Side-chain replacements in a minibinder against a Tenacibaculum maritimum DUF7659 protein

The starting design is a 64-residue helical minibinder that lays its second helix, and a little of its third, against a DUF7659 family protein from Tenacibaculum maritimum. All structures and binding effects described here are computed, not measured.

Target sequence, possibly one domain of the protein: MDLKKITYQQFKSIANEKYNSINIHFAFNEEQYKNILEKLEVKKGEESDKICKVGGGIMLKTEVHLLGKYYKWFNEQVDSLMKRDSYVYQMFYYEFSNHEAQISGDYEEVAKEFVSDLEDPRINKIYQKAKTNHWLFCIKNDQF

Starting binder: MSKKVEKAIKEFVEKAAKKYGLSEKEAKKLAKDIEKMYKRLSAFHGPSLAMAKEFTLEEFLEKR

The predicted pose of the binder on its target:
């Protein structure tokens, strides 16, 4: 992965693909739960020994470390990518569109979910530029 | 961040501090690092408690 060139949208696609490859499953009823146990090859009576519940999902205890490795990898990549101004700009612009910030006017509320300190001078400058460009694009293209 | 998540992070950090003999400064840093990672993951993938309950301490500490 070329961290110097990767766009926010490209990183999001890679990260989602990696997360989706983790063998975690969700059950909302007893039948779905039994099907998941079958898929994971967990026999009746083995549940407490072999499975754990993770964020509302079910996975093998032996594979929980893969989720931890993904979290570590993800955090390390984002730390590196956030140092590139173009990445931060792309992130704000994409998420303003994704959350339709122009409709609610909640640009600040959207931005705060993606950075630790929106008041940081560097981050704020990029935020203001992305907000202005996104707002102007929406006006020009009637995206209300 | 929900109070449930805040409590889970606090409990995790307290267990880590006892197990590894972390100073107050080290424990505070660990709590901030976990909070940062959880916020990023939640914004990116939607809300999740997986980190707070099932995240292994050894894997996180090896990063340091």
């Amino acid at each position: 992965m070329d961290l110097k060139k990767i766009t926010y949208q490209q990183f999001k696609s890679i990260a989602n693909e990696k997360y989706n490859s983790i063998n975690i499953h969700f059950a909302f009823n007893e039948e779905q739960y039994k099907n998941i146990l079958e898929k994971l090859e967990v026999k009746k009576g083995e549940e407490s020994d072999k499975i754990c519940k993770v964020g509302g999902g079910i996975m093998l205890k032996t594979e929980v470390h893969l989720l931890g490795k993904y979290y570590k990898w993800f955090n390390e990549q984002v730390d590196s990518l956030m140092k590139r101004d173009s990445y931060v700009y792309q992130m704000f612009y994409y998420e303003f569109s994704n959350h339709e910030a122009q409709i609610s006017g909640d640009y600040e509320e959207v931005a705060k979910e993606f950075v630790s300190d929106l008041e940081d001078p560097r981050i704020n400058k990029i935020y203001q530029k992305a907000k202005t460009n996104h707002w102007l694009f929406c006006i020009k293209n009637d995206q209300f | 961040m929900s109070k449930k998540v805040e409590k889970a992070i606090k409990e995790f950090v307290e267990k880590a501090a006892k197990k590894y003999g972390l100073s107050e400064k080290e424990a505070k840093k660990l709590a901030k690092d976990i909070e940062k990672m959880y916020k990023r993951l939640s914004a990116f993938h939607g809300p999740s408690l997986a980190m707070a309950k099932e995240f292994t301490l050894e894997e996180f500490l090896e990063k340091r």

On binder helix 2, F44 sits among target Y8, F11, K12, A15 and F74, while H45 lies against target Y19 and hydrogen-bonds to Y70. Binder R40 hydrogen-bonds to target N75 and, like binder K36, forms a salt bridge with target D79. Binder K39 and A43 meet the target stretch from K112 to V115. Target Y71 is flanked by binder M37 and L41 and by M51 and F55 of helix 3.

In round 1, M51A leaves predicted binding about unchanged. The methionine rests against target Y71, whereas the alanine lies by target G55, which suggests that the long side chain is dispensable. The starting design remains the running best.

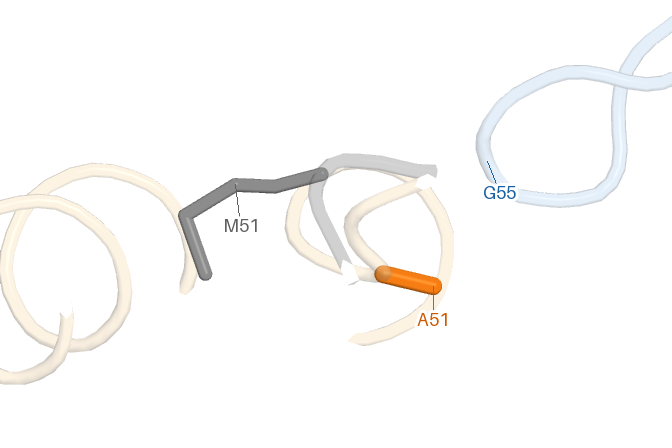
M51A near target G55, with the old binder laid onto the new pose, the old side chain gray, the new one orange and the target blue. Only one of the repeated predictions is pictured each time, with dashes for its possible hydrogen bonds; the text follows the consensus of the predictions, so the two can differ.

Round 2, L41Y+E59D, is expected to hurt and is dropped. Binder L41 fits against target Y71 and F74, E59 has no lasting contact, and the variant cannot be placed reliably. A larger, more polar tyrosine may fit poorly here, though its effect is not isolated.

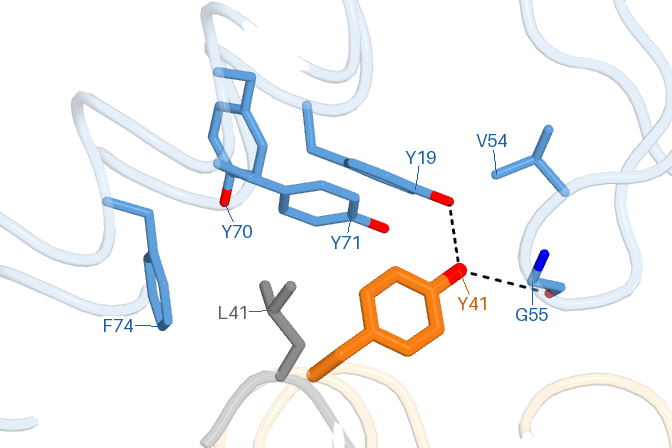
L41Y with target Y70, Y71 and F74 among its neighbors.

In round 3, T56L improves predicted binding. Neither residue touches the target consistently, but the pose shifts, adding backbone hydrogen bonds from binder M1 to target E113 and from binder A43 to target K12. Leucine suits a helix better than threonine does, so the benefit may be indirect. T56L is carried forward.

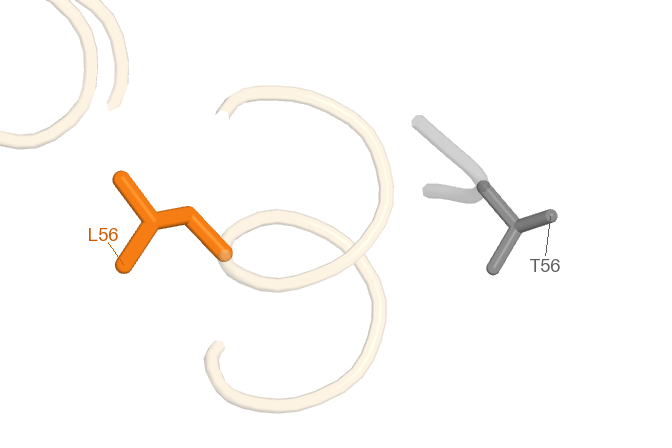
T56L, with the old binder laid onto the new pose and no target residue near enough to draw.

With M1F+F44L+M51K in round 4, predicted affinity decreases sharply. In the running best, M1 bonds to target E113, F44 occupies the pocket around target F11 and F74, and M51 touches target V54 and Y71. The variant has no dependable pose, perhaps because it underfills the pocket while putting a charge on a nonpolar surface. It is discarded.

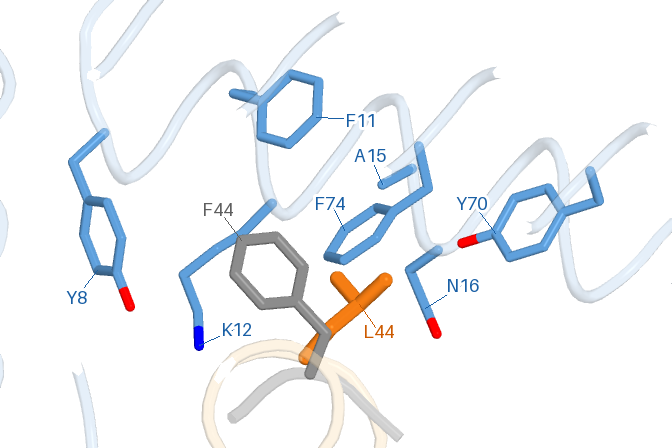
F44L among target Y8, F11, K12, A15 and F74.

Round 5, F44W+M51T+A52G, is computed to be strongly unfavorable and is set aside. The same F44 and M51 contacts are at stake, A52 has no regular partner, and the new binding mode is uncertain. Tryptophan could crowd the pocket, and threonine and glycine could weaken helix 3.

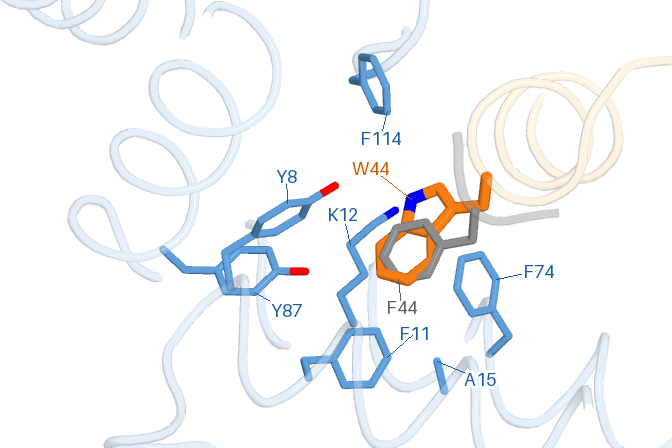
F44W among target Y8, F11, F74, Y87 and F114.

Predicted binding is essentially unchanged by F55Y in round 6. The ring trades contact with target G68 and K72 for contact with Y71, and the added hydroxyl finds no hydrogen bond to the target. The running best keeps F55.

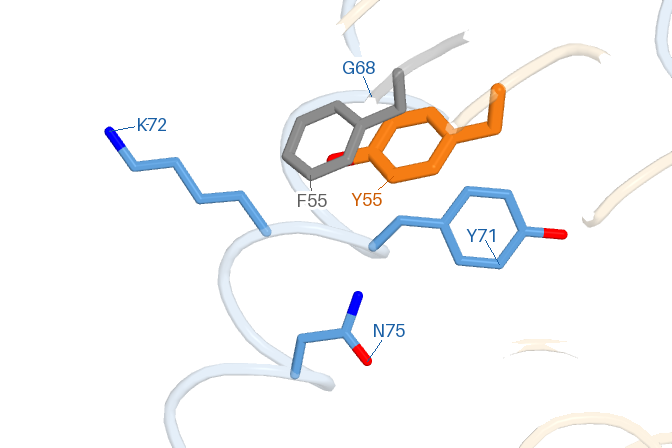
F55Y beside target G68, Y71, K72 and N75.

In round 7, R40V+M51A+A52S greatly reduces predicted binding and is not kept. Binder R40 runs along target F74 and V78 and bonds to N75 and D79, while the variant finds no reliable placement. Valine lacks both that reach and the charge. Since M51A alone is neutral in the starting design, losing arginine is a plausible, unproven cause.

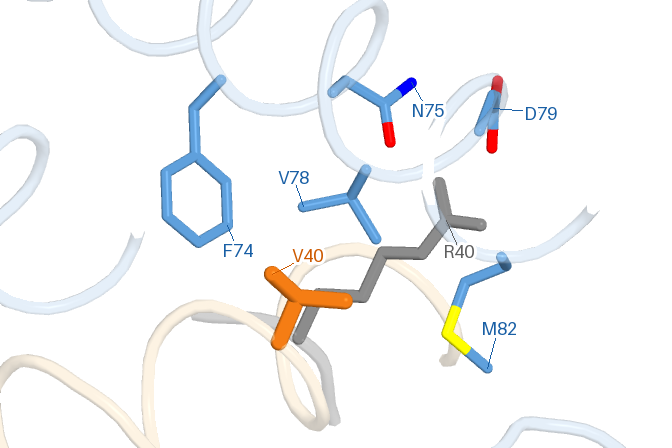
R40V facing target F74, N75, V78, D79 and M82.

Round 8, L49F+E58M, is computed to be roughly neutral. Neither position engages the target steadily before or after. Binder A52 gains contact with target Y71 as binder M37 loses it, and binder K39 gives up its bond to the target V115 backbone. The running best stands.

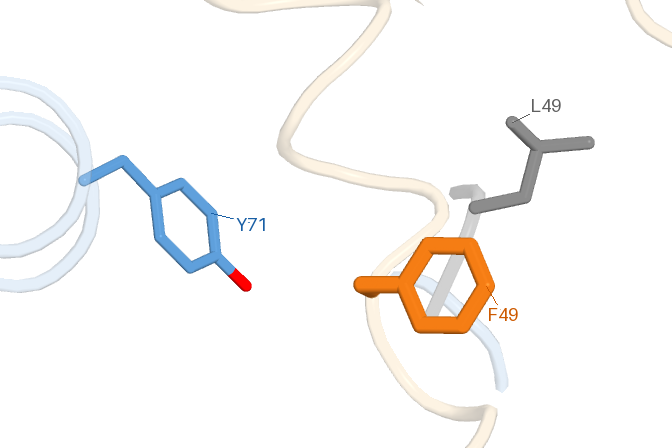
L49F and target Y71, with the old binder laid onto the new pose.

M37A+R40S+H45F, in round 9, is expected to hurt badly and is dropped. Binder M37 lies on target Y71 and N75, R40 pairs with target D79, and H45 hydrogen-bonds to target N16 and Y70. No trustworthy pose emerges. Alanine and serine are probably too short for those contacts, and a phenylalanine ring cannot supply histidine's hydrogen bonds.

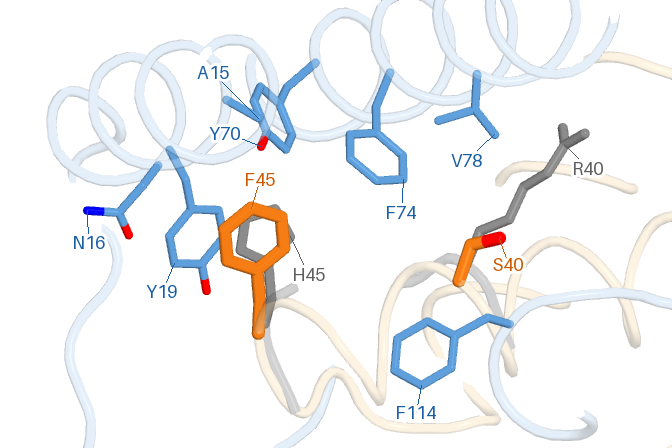
R40S+H45F with target N16, Y19, Y70, F74 and V78.

In round 10, R40K+F44L+F55I makes predicted affinity decrease steeply, so nothing is retained. The replacements alter the bonds to target N75 and D79, the pocket at target F11, and the contact with target G68 and K72, leaving the pose unresolved. Each preserves charge or nonpolar character, which suggests that shape matters at one or more of these positions.

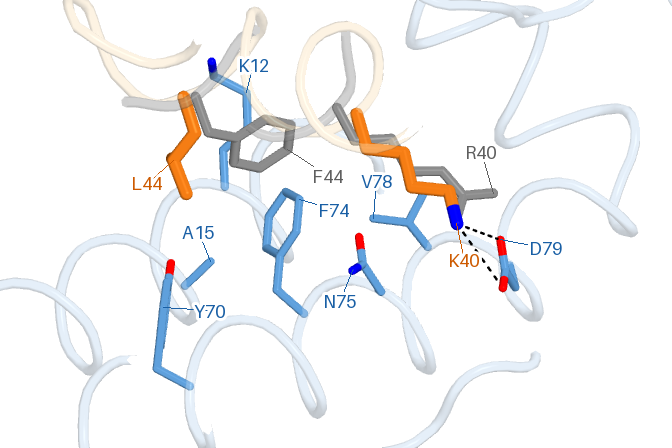
R40K+F44L with target K12, A15, F74, N75 and D79.

Round 11, K39Q+A43W, is computed to be highly unfavorable and is discarded. Binder K39 hydrogen-bonds to the backbone of target K112 and V115, and binder A43 sits against target F114. The variant cannot be positioned with confidence, possibly because tryptophan has no room where a methyl group fits.

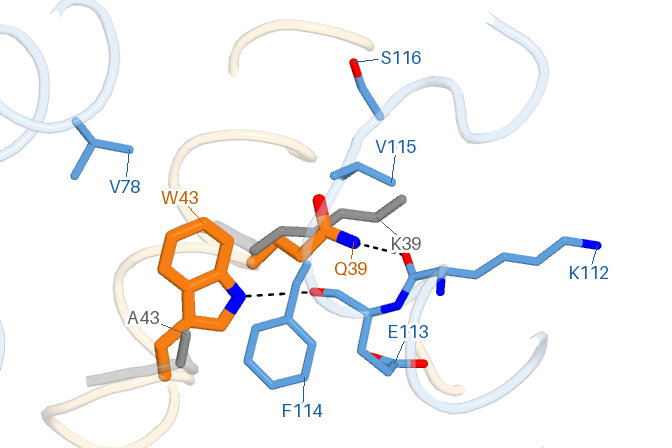
K39Q+A43W beside target V78 and the stretch from K112 to S116.

With S48E+L49F+E54L in round 12, predicted affinity increases. None of these positions has a steady contact beforehand. Now E48 lies against target F26 and F28, and F49 settles among target Y19, I22, I24, F26, L67, Y70 and Y71, with a backbone hydrogen bond to Y71. L54 remains unengaged. Binder K53 also reaches target Y71, while losses include the salt bridge from binder K36 to target D79. Covering this hydrophobic patch probably explains the gain, but F49 misses it in round 8, so its placement seems to depend on the accompanying replacements. All three are carried forward.

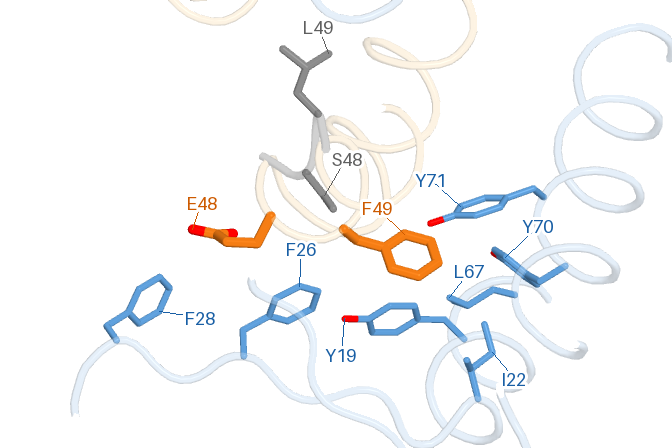
S48E+L49F with target Y19, I22, F26, F28, L67 and Y70, the old binder laid onto the new pose.

In round 13, A43F+H45G+E48V leaves predicted binding much reduced and is not adopted. It changes the residues that meet target F114, the N16, Y19 and Y70 cluster, and F26 and F28, and gives no credible pose. Crowding at binder position 43, the missing histidine hydrogen bond and a flexible glycine in the helix could all contribute.

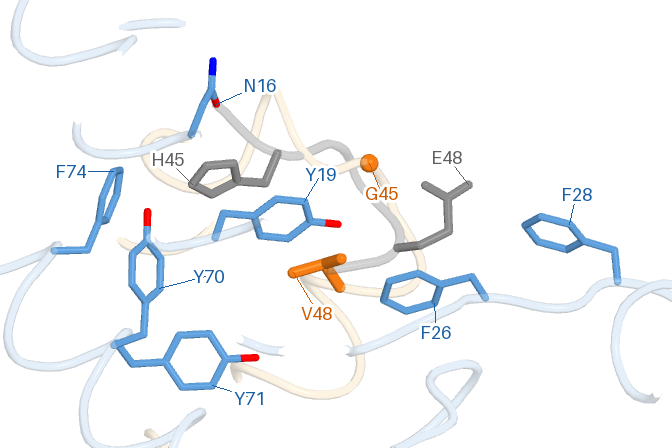
H45G+E48V with target N16, Y19, F26, F28 and Y70, the variant laid onto the earlier design's pose.

Round 14, K39H+E48M+L56W, is expected to hurt severely and is dropped. In the running best, L56 now nestles against target V54, L67 and Y71, K39 bonds to the target K112 backbone, and E48 meets target F26 and F28. The variant's placement is uncertain. Tryptophan may be too bulky for the leucine's site, and histidine too short for the lysine's bond.

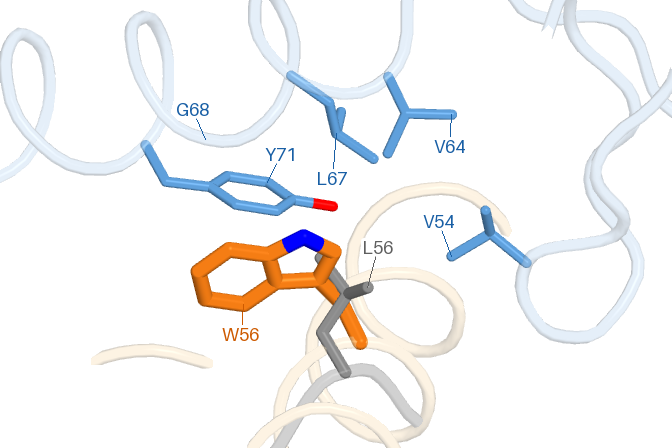
L56W among target V54, V64, L67, G68 and Y71.

In round 15, K53V+F60E greatly improves predicted binding. V53 keeps the lysine's contact with target Y71 without its backbone hydrogen bond, and E60 only grazes Y71, where F60 has no steady contact. Binder M37 regains target Y71 and binder A52 meets target F26 and V54, while binder L41 and F49 lose target Y71 and binder L56 loses target V54. Helix 3 may seat better, but the contacts do not explain so large a gain. Both replacements join the running best.

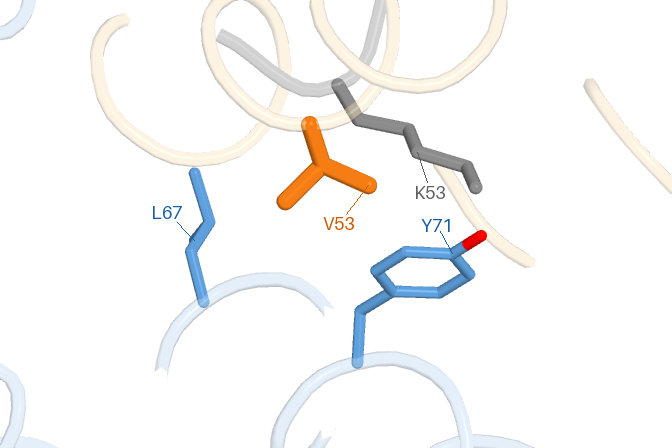
K53V beside target L67 and Y71.

Predicted affinity decreases with M37F+F49L in round 16, and the pair is not kept. F37 touches target Y71 and N75 just as methionine does. L49 retains target Y19, I24 and F26 but loses I22, L67 and Y70, and binder L56 parts from target Y71. Poorer filling of the hydrophobic patch is the likelier explanation, though neither replacement is tried alone.

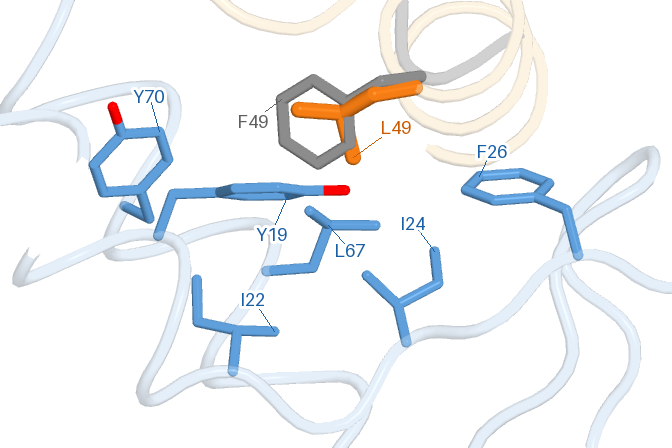
F49L among target Y19, I22, I24, F26, L67 and Y70.

Round 17, F44M+E59A, is expected to make little difference. M44 reaches the same pocket residues as phenylalanine except target Y8, and position 59 still has no stable contact. A flexible nonpolar chain can apparently stand in for the ring. The running best stays as it is.

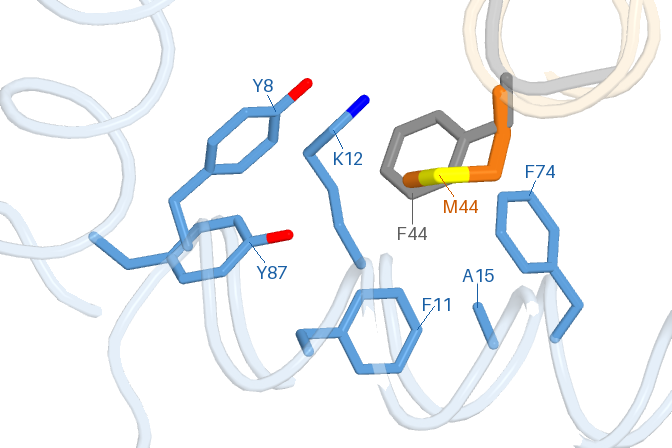
F44M among target Y8, F11, K12, A15, F74 and Y87.

In round 18, R40W+L41V is computed to be very unfavorable and is discarded. W40 still covers target F74, V78 and D79, and adds contact with M82 and a hydrogen bond to the F114 backbone, but the N75 hydrogen bond and D79 salt bridge disappear. V41 keeps the leucine's contact with target F74. Although binder K36 pairs with target D79 again, the added contacts do not seem to replace arginine's polar ones, and valine may also weaken the helix.

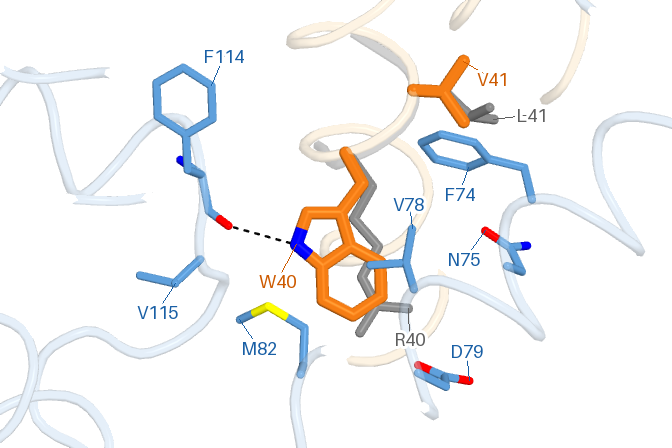
R40W+L41V with target F74, N75, V78, D79, M82 and F114.

With L41Y+V53W in round 19, predicted binding is reduced, and neither replacement is kept. Y41 adds contact with target Y71 to the leucine's contact with F74, W53 stays on Y71, and both gain backbone-mediated hydrogen bonds with it. However, binder M37 loses target Y71 and binder F49 loses target I22, suggesting that the larger rings displace their neighbors.

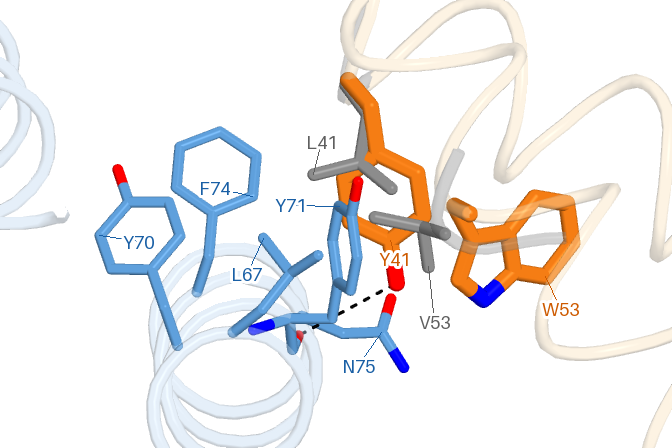
L41Y+V53W with target L67, Y70, Y71, F74 and N75.

The best design overall carries S48E+L49F+K53V+E54L+T56L+F60E. Its predicted binding is much improved over the start, and its interface is modelled with confidence.

Final binder: MSKKVEKAIKEFVEKAAKKYGLSEKEAKKLAKDIEKMYKRLSAFHGPEFAMAVLFLLEEELEKR

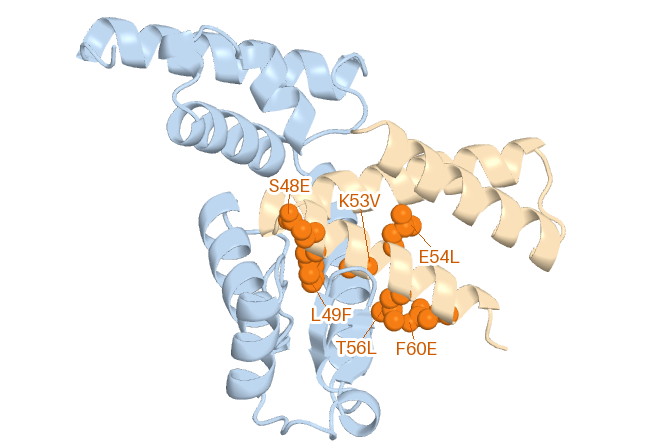
The final complex, with the target pale blue, the binder pale orange and side chains that differ from the start as orange spheres.

The predictions favor a binder that keeps its helix 2 anchors: R40 for target N75 and D79, H45 for a hydrogen bond to target Y70, and phenylalanine, or apparently methionine, at position 44 for the pocket around target F11 and F74. Around these, they favor M37 against target Y71, K39 for the target backbone near K112, a medium-sized L41 and a small A43 against target F114, although this evidence comes from combined replacements.

On helix 3, they favor F49 in the patch around target Y19, F26 and L67, E48 beside target F26 and F28, and modest nonpolar side chains at positions 52, 53 and 56 along target V54, L67 and Y71. Binder L54 and E60 belong to favorable combinations but have no clear interface role. The changes to avoid are those that accompany predicted losses: removing the polar groups of R40 or H45, shrinking F49, putting glycine in the helices, and adding bulky aromatic rings at binder positions 41, 43, 53 or 56.